# Mutating a helical minibinder against chloroplast ribosomal protein L18

Target, chloroplast ribosomal protein L18 from Micromonas (possibly a single domain): MSASVKTIGRGEQLHHLLVFFSNRAVYAQVLRKVDSHIVAAASTTEKVLRATLTNLGNEDAAASVGRVVAERSIAAGIHVVHFNRPKGKRFHGKLRTLIDNMRDAGLPLK

Starting binder, 86 residues: GESLSEEEKKRIRKVLEFSFKWVKAEFEEYPDEYIENPEKLEEFFEDMAEEQDEQIAEDDEEEKEFIKEYIKEMKKEIRKLVKRAQ

Computed backbone of the complex, before any changes:
Amino acid sequence: MSASVKTIGRGEQLHHLLVFFSNRAVYAQVLRKVDSHIVAAASTTEKVLRATLTNLGNEDAAASVGRVVAERSIAAGIHVVHFNRPKGKRFHGKLRTLIDNMRDAGLPLK
Amino acid sequence: GESLSEEEKKRIRKVLEFSFKWVKAEFEEYPDEYIENPEKLEEFFEDMAEEQDEQIAEDDEEEKEFIKEYIKEMKKEIRKLVKRAQ
Repeated sequence: MSASVKTIGRGEQLHHLLVFFSNRAVYAQVLRKVDSHIVAAASTTEKVLRATLTNLGNEDAAASVGRVVAERSIAAGIHVVHFNRPKGKRFHGKLRTLIDNMRDAGLPLK
Repeated sequence: GESLSEEEKKRIRKVLEFSFKWVKAEFEEYPDEYIENPEKLEEFFEDMAEEQDEQIAEDDEEEKEFIKEYIKEMKKEIRKLVKRAQ
């Protein structure tokens, strides 16, 4: 009993958001930190996202990728993701738009 | 720790190998551009790998050094990828 309760009470696995913005594309992935397994990903290289976008590297593209990666994460059972902002960088532009759309889709970031 | 464990190296490779799928997708979208300028595809991967390291790393110099060596190796694979498409 104690071992089972201890295992159940250990809390959620940490999941980490990684993003990359190029001039022509937006990429996001959510990984399980303990082993770097990719549990969800989305990018503007996918046909379903390209079909709805006129520019693949702007803030609209970032919004779409943020929404989709969050939906896929939630479908995989993820309740929260973490994002390590590099020191001295602010939450603005395409990054802020991507993250805001993840939150709006129901996936909080810590 | 002065050196990365094999488990840490494995986790880093997993992230960067997944990111390499995006390099292949970028090449497939603009093949003539990267055939003409393969160094630009190498730069694309390097920028991606460095940004992901900044988002993972907590200022770990051994991790940065491992990633530099991995990037150097993968640049060779990118050159092979582009040459085979010619």

The site lay across the target's β-sheet, around Leu18, Phe20, Tyr27 and Gln29, bordered by Arg24, Arg50 and the stretch from Lys33 to Ser36. The binder covered it mainly with helices 1 and 3.

All structures were computed, and every effect reflects a prediction model's assessment of the interface, not a measurement. Each variant was built from and compared with the working design, the best up to that point.

## Ala25 to Ser, Tyr30 to Trp, Phe44 to Ala

Binder Ala25 touched target Thr45, Tyr30 lay against target Arg24, and Phe44 covered target Phe20, Ser22 and Tyr27. The variant scored far below the starting design. Trp30 added contacts, but Ala44 only grazed target Phe20, and two polar links to target Arg24 disappeared. Lost aromatic packing was a plausible cause, though not an isolated one.

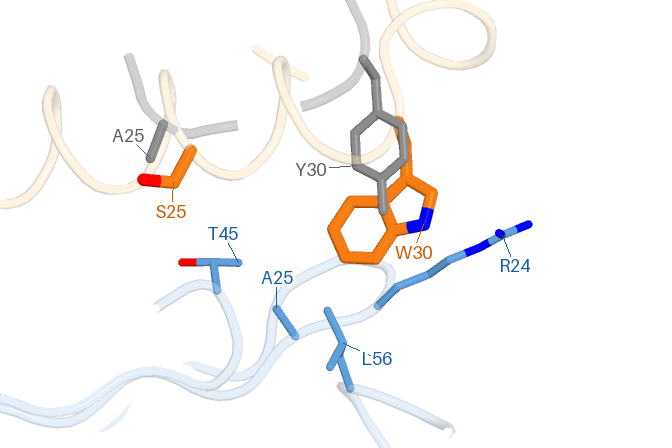
Tyr30 to Trp and Ala25 to Ser, with old side chains gray, new ones orange, and target Arg24, Ala25, Thr45 and Leu56 blue. Dashes in these pictures mark polar contacts in a single prediction; only those that persist from model to model count as bonds in the text.

## Arg11 to Glu, Glu33 to Gln, Glu54 to Ile

Binder Arg11 met target Asp35 and Ser36, while Glu33 and Glu54 formed salt bridges with target Arg24 and Lys89. This combination ranked far lower, and the model could not place it reliably. Disturbing three complementary charges may have been responsible.

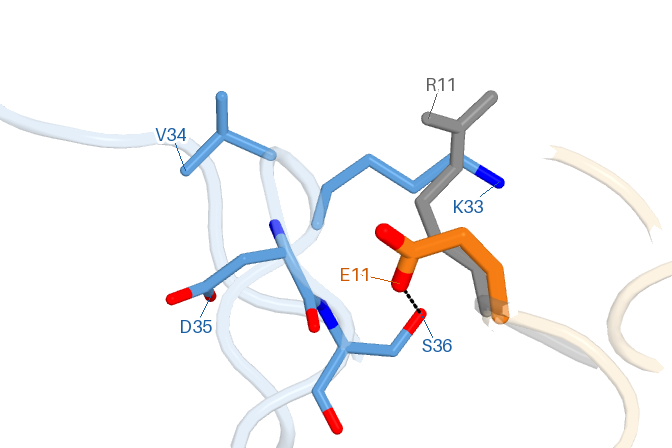
Arg11 to Glu beside target Lys33 through Ser36.

## Trp22 to Met

Trp22, on binder helix 1, rested on target Tyr27, Ala28 and Gln29. Its replacement was predicted to be severely damaging. Methionine reached only target Tyr27, and binder Arg11 and Phe18 also lost contacts, suggesting that the broad indole ring seated the whole helix.

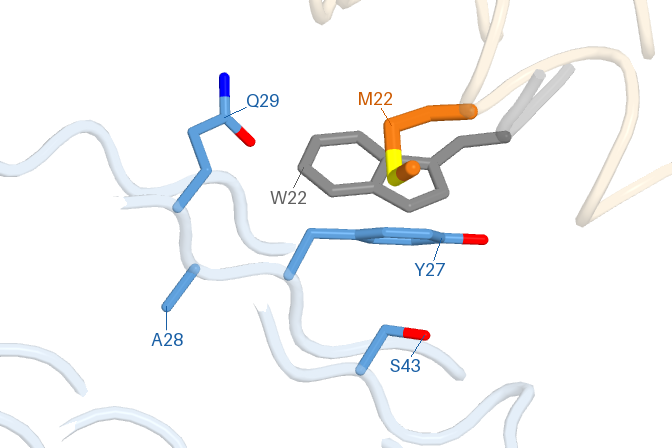
Trp22 to Met with target Tyr27, Ala28, Gln29 and Ser43.

## Glu29 to Asn, Tyr30 to Ala, Ile56 to Val

Binder Glu29 paired with target Arg50, while Tyr30 and Ile56 touched target Arg24 and Leu18. The result was a much poorer predicted binder with no dependable placement. All three side chains shrank, and their effects could not be separated.

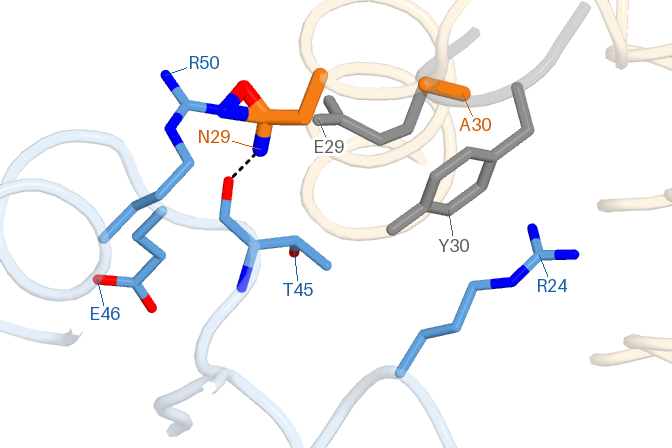
Glu29 to Asn and Tyr30 to Ala near target Arg24, Thr45 and Arg50.

## Asp47 to Glu

Asp47, on binder helix 3, leaned on target Phe20. The mutation was predicted to be tolerated but brought no gain and was not kept. Glutamate preserved both charge and contact.

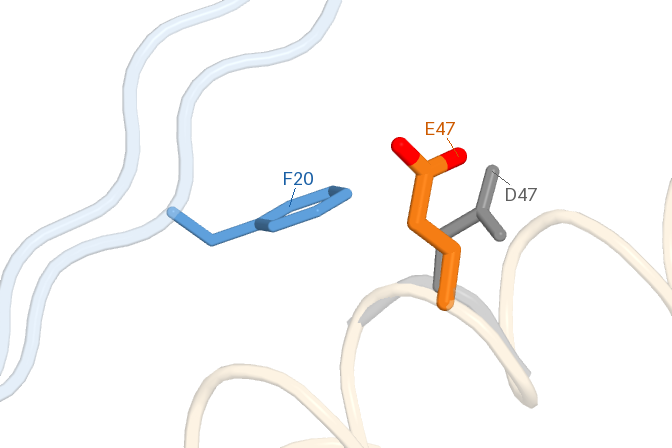
Asp47 to Glu beside target Phe20.

## Met48 to Leu, Glu51 to Ala, Glu54 to Pro

On binder helix 3, Met48 touched target Phe20 and Tyr27, Glu51 target Phe20, and Glu54 target Pro86 and Lys89. The variant ranked far lower. Leu48 missed target Tyr27, Ala51 made only glancing contacts, and Pro54 gave up the salt bridge. Proline may also have strained the helix.

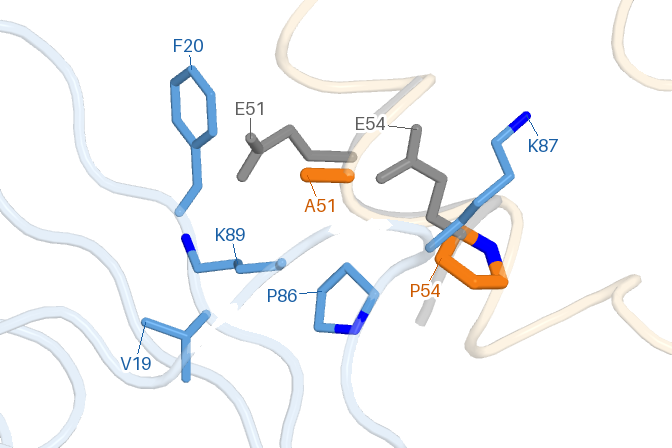
Glu51 to Ala and Glu54 to Pro near target Phe20, Pro86 and Lys89.

## Met48 to Tyr

Binder Met48 spanned target Phe20 and Tyr27. With tyrosine there, the variant scored below the working design. The ring kept target Phe20 and hydrogen-bonded to Gln29 but lost Tyr27. Flexible methionine probably fitted the two aromatic rings better.

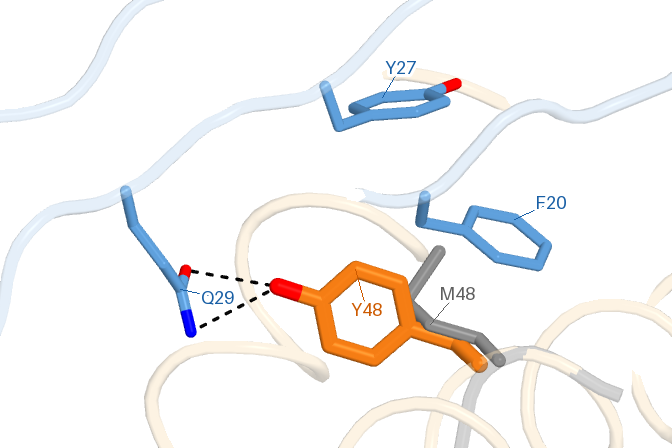
Met48 to Tyr with target Phe20, Tyr27 and Gln29.

## Phe18 to Tyr, Glu33 to Asp, Gln55 to Asn

Binder Phe18 touched target Gln29, Ile38 and Ala41, Glu33 paired with target Arg24, and Gln55 met target Leu18, Val19, Phe83 and Asn84. The variant ranked about level and was set aside. The binder shifted, bringing Asn55 to target His16 and Lys33. Tyr18 lost target Gln29 and Asp33 kept the salt bridge; overall, gains and losses may have cancelled.

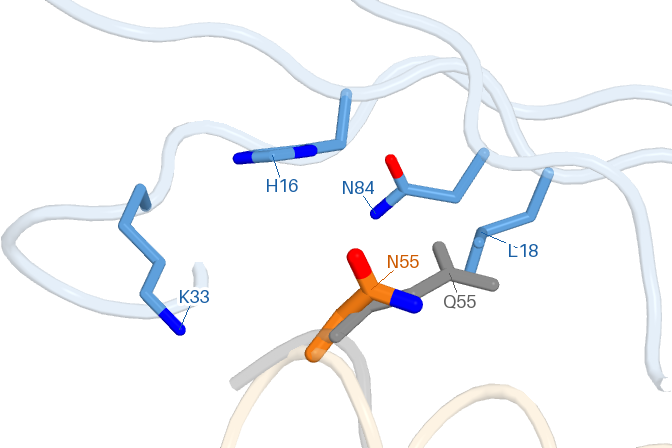
Gln55 to Asn near target His16, Leu18, Lys33 and Asn84, with the old binder laid onto the new pose.

## Glu26 to Asp, Glu33 to Gln, Glu51 to Asp

Binder Glu26 and Glu33 both formed salt bridges with target Arg24, and Glu51 touched target Phe20. By the model, this variant was less likely to bind. Asp26 kept its bridge and Asp51 gained one to target Lys89, while Gln33 lost its charge pairing. The contacts did not clearly explain the decline.

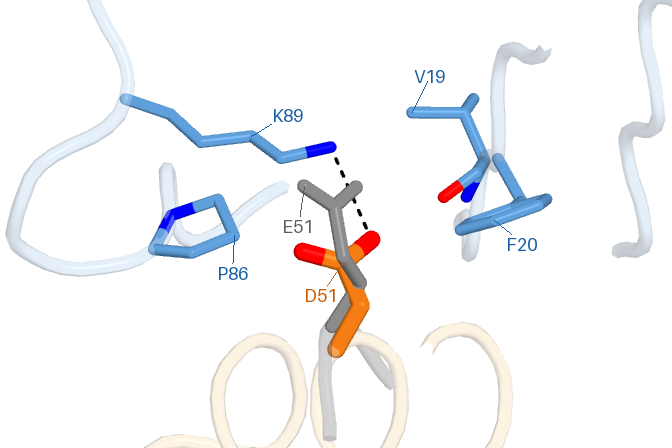
Glu51 to Asp with target Phe20, Pro86 and Lys89.

## Arg11 to Glu, Phe44 to Met, Met48 to Arg

Binder Arg11 sat against target Asp35 and Ser36, while Phe44 and Met48 shared target Phe20 and Tyr27. Together the mutations were predicted to be highly damaging, and the binder's position became uncertain. An acid near target Asp35 and a charge on the aromatic patch were both possible causes.

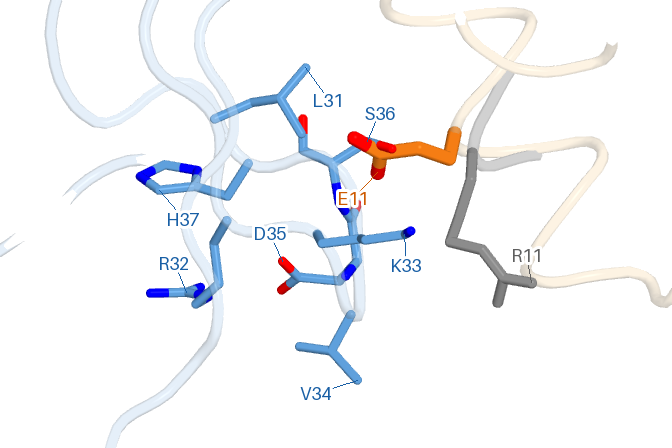
Arg11 to Glu near target Leu31 through His37, with the variant laid onto the earlier pose.

## Trp22 to Met, Tyr30 to Asn, Lys76 to Glu

Binder Trp22 covered target Tyr27 through Gln29, Tyr30 touched target Arg24, and Lys76 on helix 4 had no consistent partner. The variant scored far below the working design and could not be placed with confidence. Losing tryptophan, already costly alone, was probably enough.

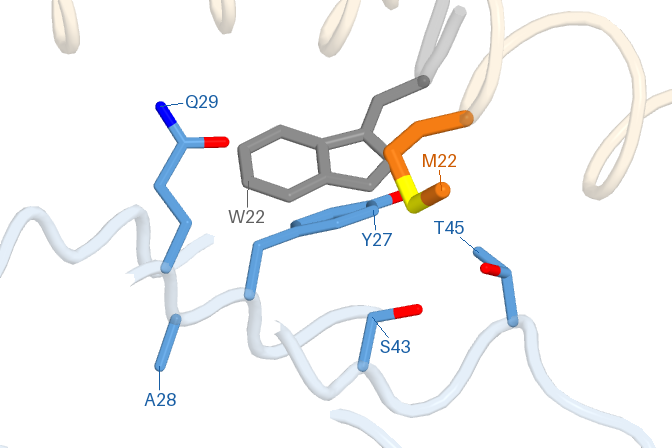
Trp22 to Met near target Tyr27, Gln29, Ser43 and Thr45.

## Tyr34 to Phe

Tyr34, on binder helix 2, hydrogen-bonded to target Arg24. Removing its hydroxyl left the ranking essentially unchanged, and tyrosine stayed. Phenylalanine only brushed the arginine, so the bond apparently contributed little.

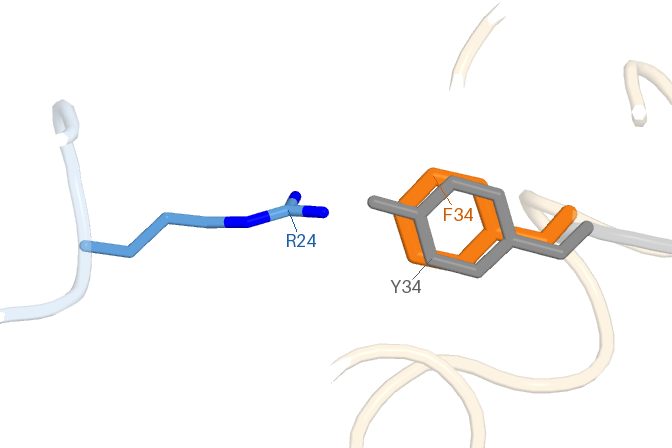
Tyr34 to Phe beside target Arg24.

## Arg11 to Phe, Tyr34 to Phe, Phe44 to Leu

Binder Arg11 contacted target Asp35 and Ser36, Tyr34 target Arg24, and Phe44 target Phe20, Ser22 and Tyr27. This was a poorer predicted binder. Phe11 found target Leu31, Lys33 and Ser36, while Leu44 retained only target Phe20. Since Tyr34 to Phe was neutral alone, the cost probably arose at position 11, 44 or both.

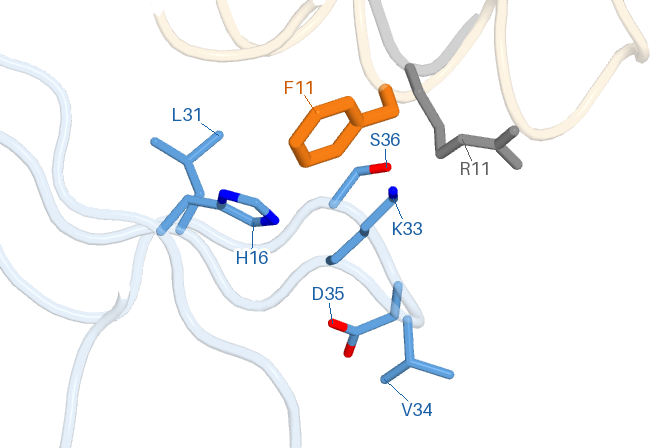
Arg11 to Phe near target Leu31, Lys33, Asp35 and Ser36.

## Met48 to His

Binder Met48 lay against target Phe20 and Tyr27. The histidine variant ranked lower. Despite new contacts elsewhere, His48 missed target Tyr27, as leucine and tyrosine had, again suggesting that methionine's pliable reach mattered.

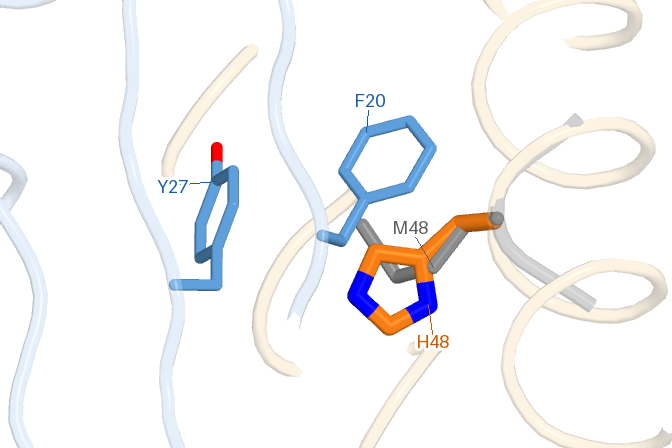
Met48 to His with target Phe20 and Tyr27.

## Arg11 to Gln

Binder Arg11 touched target Asp35 and Ser36. The variant scored on a par with the working design and was not adopted. Glutamine kept both neighbours and hydrogen-bonded to the backbone of target Val34, so a positive charge seemed dispensable here.

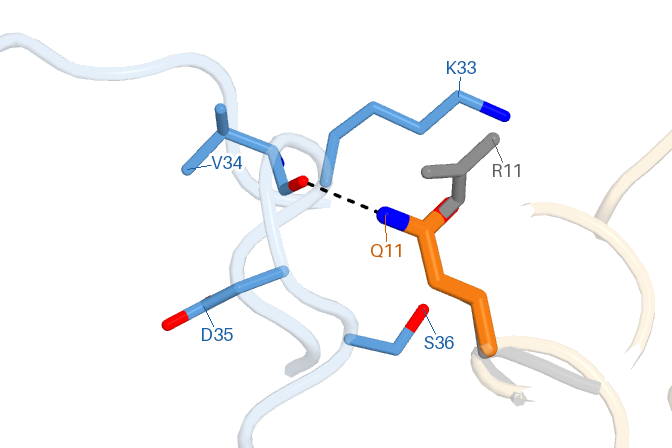
Arg11 to Gln beside target Lys33 through Ser36.

## Gln55 to Val

Gln55, late in binder helix 3, touched target Leu18 and Phe83 and hydrogen-bonded with target Val19 and Asn84. The mutation was predicted to be advantageous, and this variant became the working design.

The binder shifted, setting Val55 against target His16, Leu31 and Lys33. Binder Trp22 gained target Phe20, while binder Lys14 let go of target Asp35 and Ser36. The Asn55 variant had shifted similarly without benefit, albeit with two other mutations, so a compact nonpolar side chain may have suited the new location better.

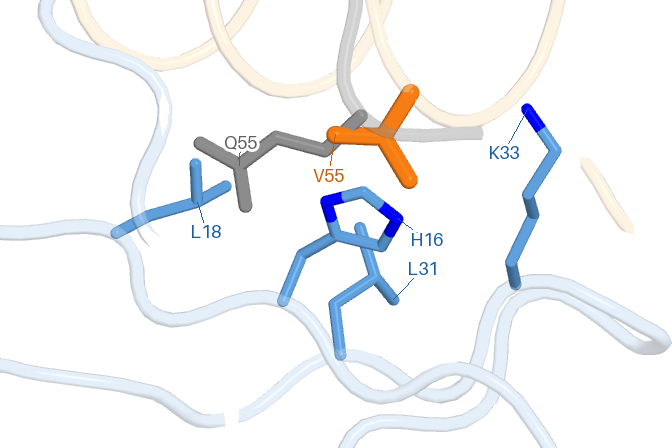
Gln55 to Val near target His16, Leu18, Leu31 and Lys33, with the old binder laid onto the new pose.

## Trp22 to Met, Glu51 to Lys, Arg79 to Lys

Binder Trp22 now touched target Phe20, Tyr27, Ala28, Gln29, Ala41 and Ser43. Glu51 met target Phe20, Pro86 and Lys89, and Arg79 had no stable contact. The model judged the variant much less likely to bind. Met22 kept only target Tyr27 and Gln29, and Lys51 lost the salt bridge to target Lys89. Tryptophan probably mattered in this pose too, although the charge reversal may have contributed.

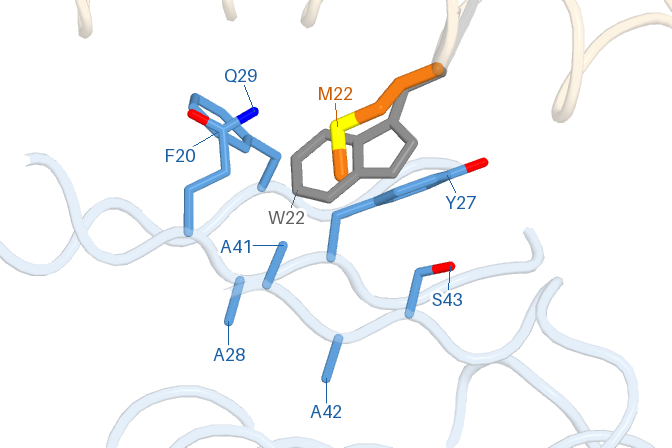
Trp22 to Met with target Phe20, Tyr27, Gln29, Ala41 and Ser43.

## Glu8 to Lys, Tyr30 to Asn, Ala57 to Gly

Binder Glu8 on helix 1 and Ala57 in a loop had no lasting contacts, while loop residue Tyr30 lay on target Arg24 and bonded to its backbone. The variant scored above the working design, and all three mutations were carried forward.

Asn30 stayed against target Arg24, while Lys8 and Gly57 skimmed target Ser36 and Lys33. Binder Val15 gained target Ile38, and binder Ala25 and Glu29 gained target Thr45, although a few other contacts lapsed. Helix 1 may have settled better, but no single mutation could be credited.

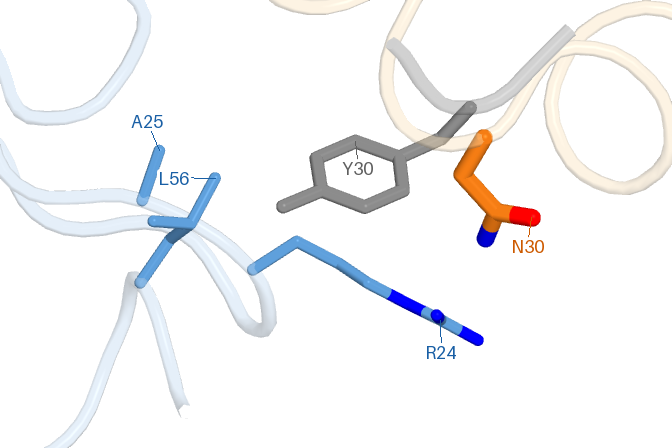
Tyr30 to Asn near target Arg24, Ala25 and Leu56.

## Glu26 to Leu

Glu26, on binder helix 1, hydrogen-bonded to target Ser22 and Tyr27. Leucine made a poorer predicted binder and was not kept. It touched target Ser22 but could form neither bond, a loss that new contacts elsewhere apparently did not offset.

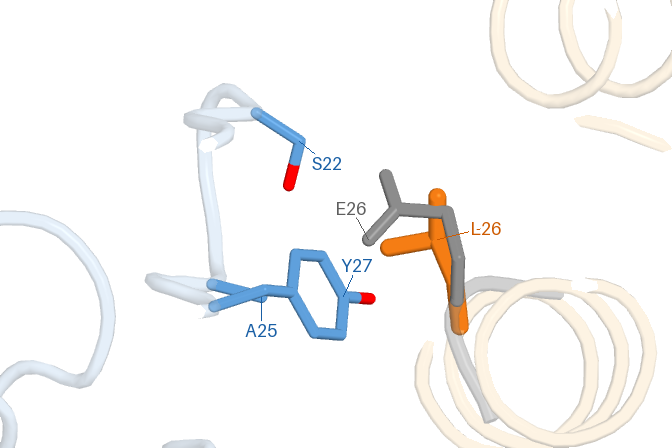
Glu26 to Leu with target Ser22, Ala25 and Tyr27.

## The resulting design

The best design overall: GESLSEEKKKRIRKVLEFSFKWVKAEFEENPDEYIENPEKLEEFFEDMAEEQDEVIGEDDEEEKEFIKEYIKEMKKEIRKLVKRAQ

It carried Glu8 to Lys, Tyr30 to Asn, Gln55 to Val and Ala57 to Gly. It ranked far higher than the start, and its interface was predicted with confidence.

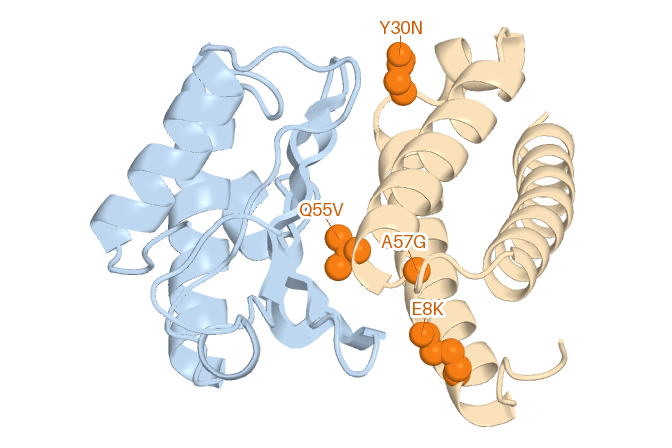
The final complex, with the target pale blue, the binder pale orange and the mutated side chains as orange spheres.

## What this target wants from a binder

The predictions most clearly favored tryptophan at binder position 22, spread across the target's sheet around Tyr27. Nearby, they preferred glutamate to leucine at 26, where it accepted hydrogen bonds from target Ser22 and Tyr27. On helix 3 they favored flexible methionine at 48, against target Phe20, and small, nonpolar valine at 55, against target His16, Leu31 and Lys33.

Binder Phe18 on target Ile38 and Ala41, Phe44 on target Tyr27, and Glu29 paired with target Arg50 also supported the modelled interface, but were only mutated in combinations. Gln11, Phe34 and Glu47 were each tolerated in the starting binder.

The predictions argued against methionine at 22, rings at 48 and a nonpolar residue at 26. With less certainty, because other mutations came along, they also disfavored an acid at 11, a nonaromatic residue at 44 and proline within helix 3.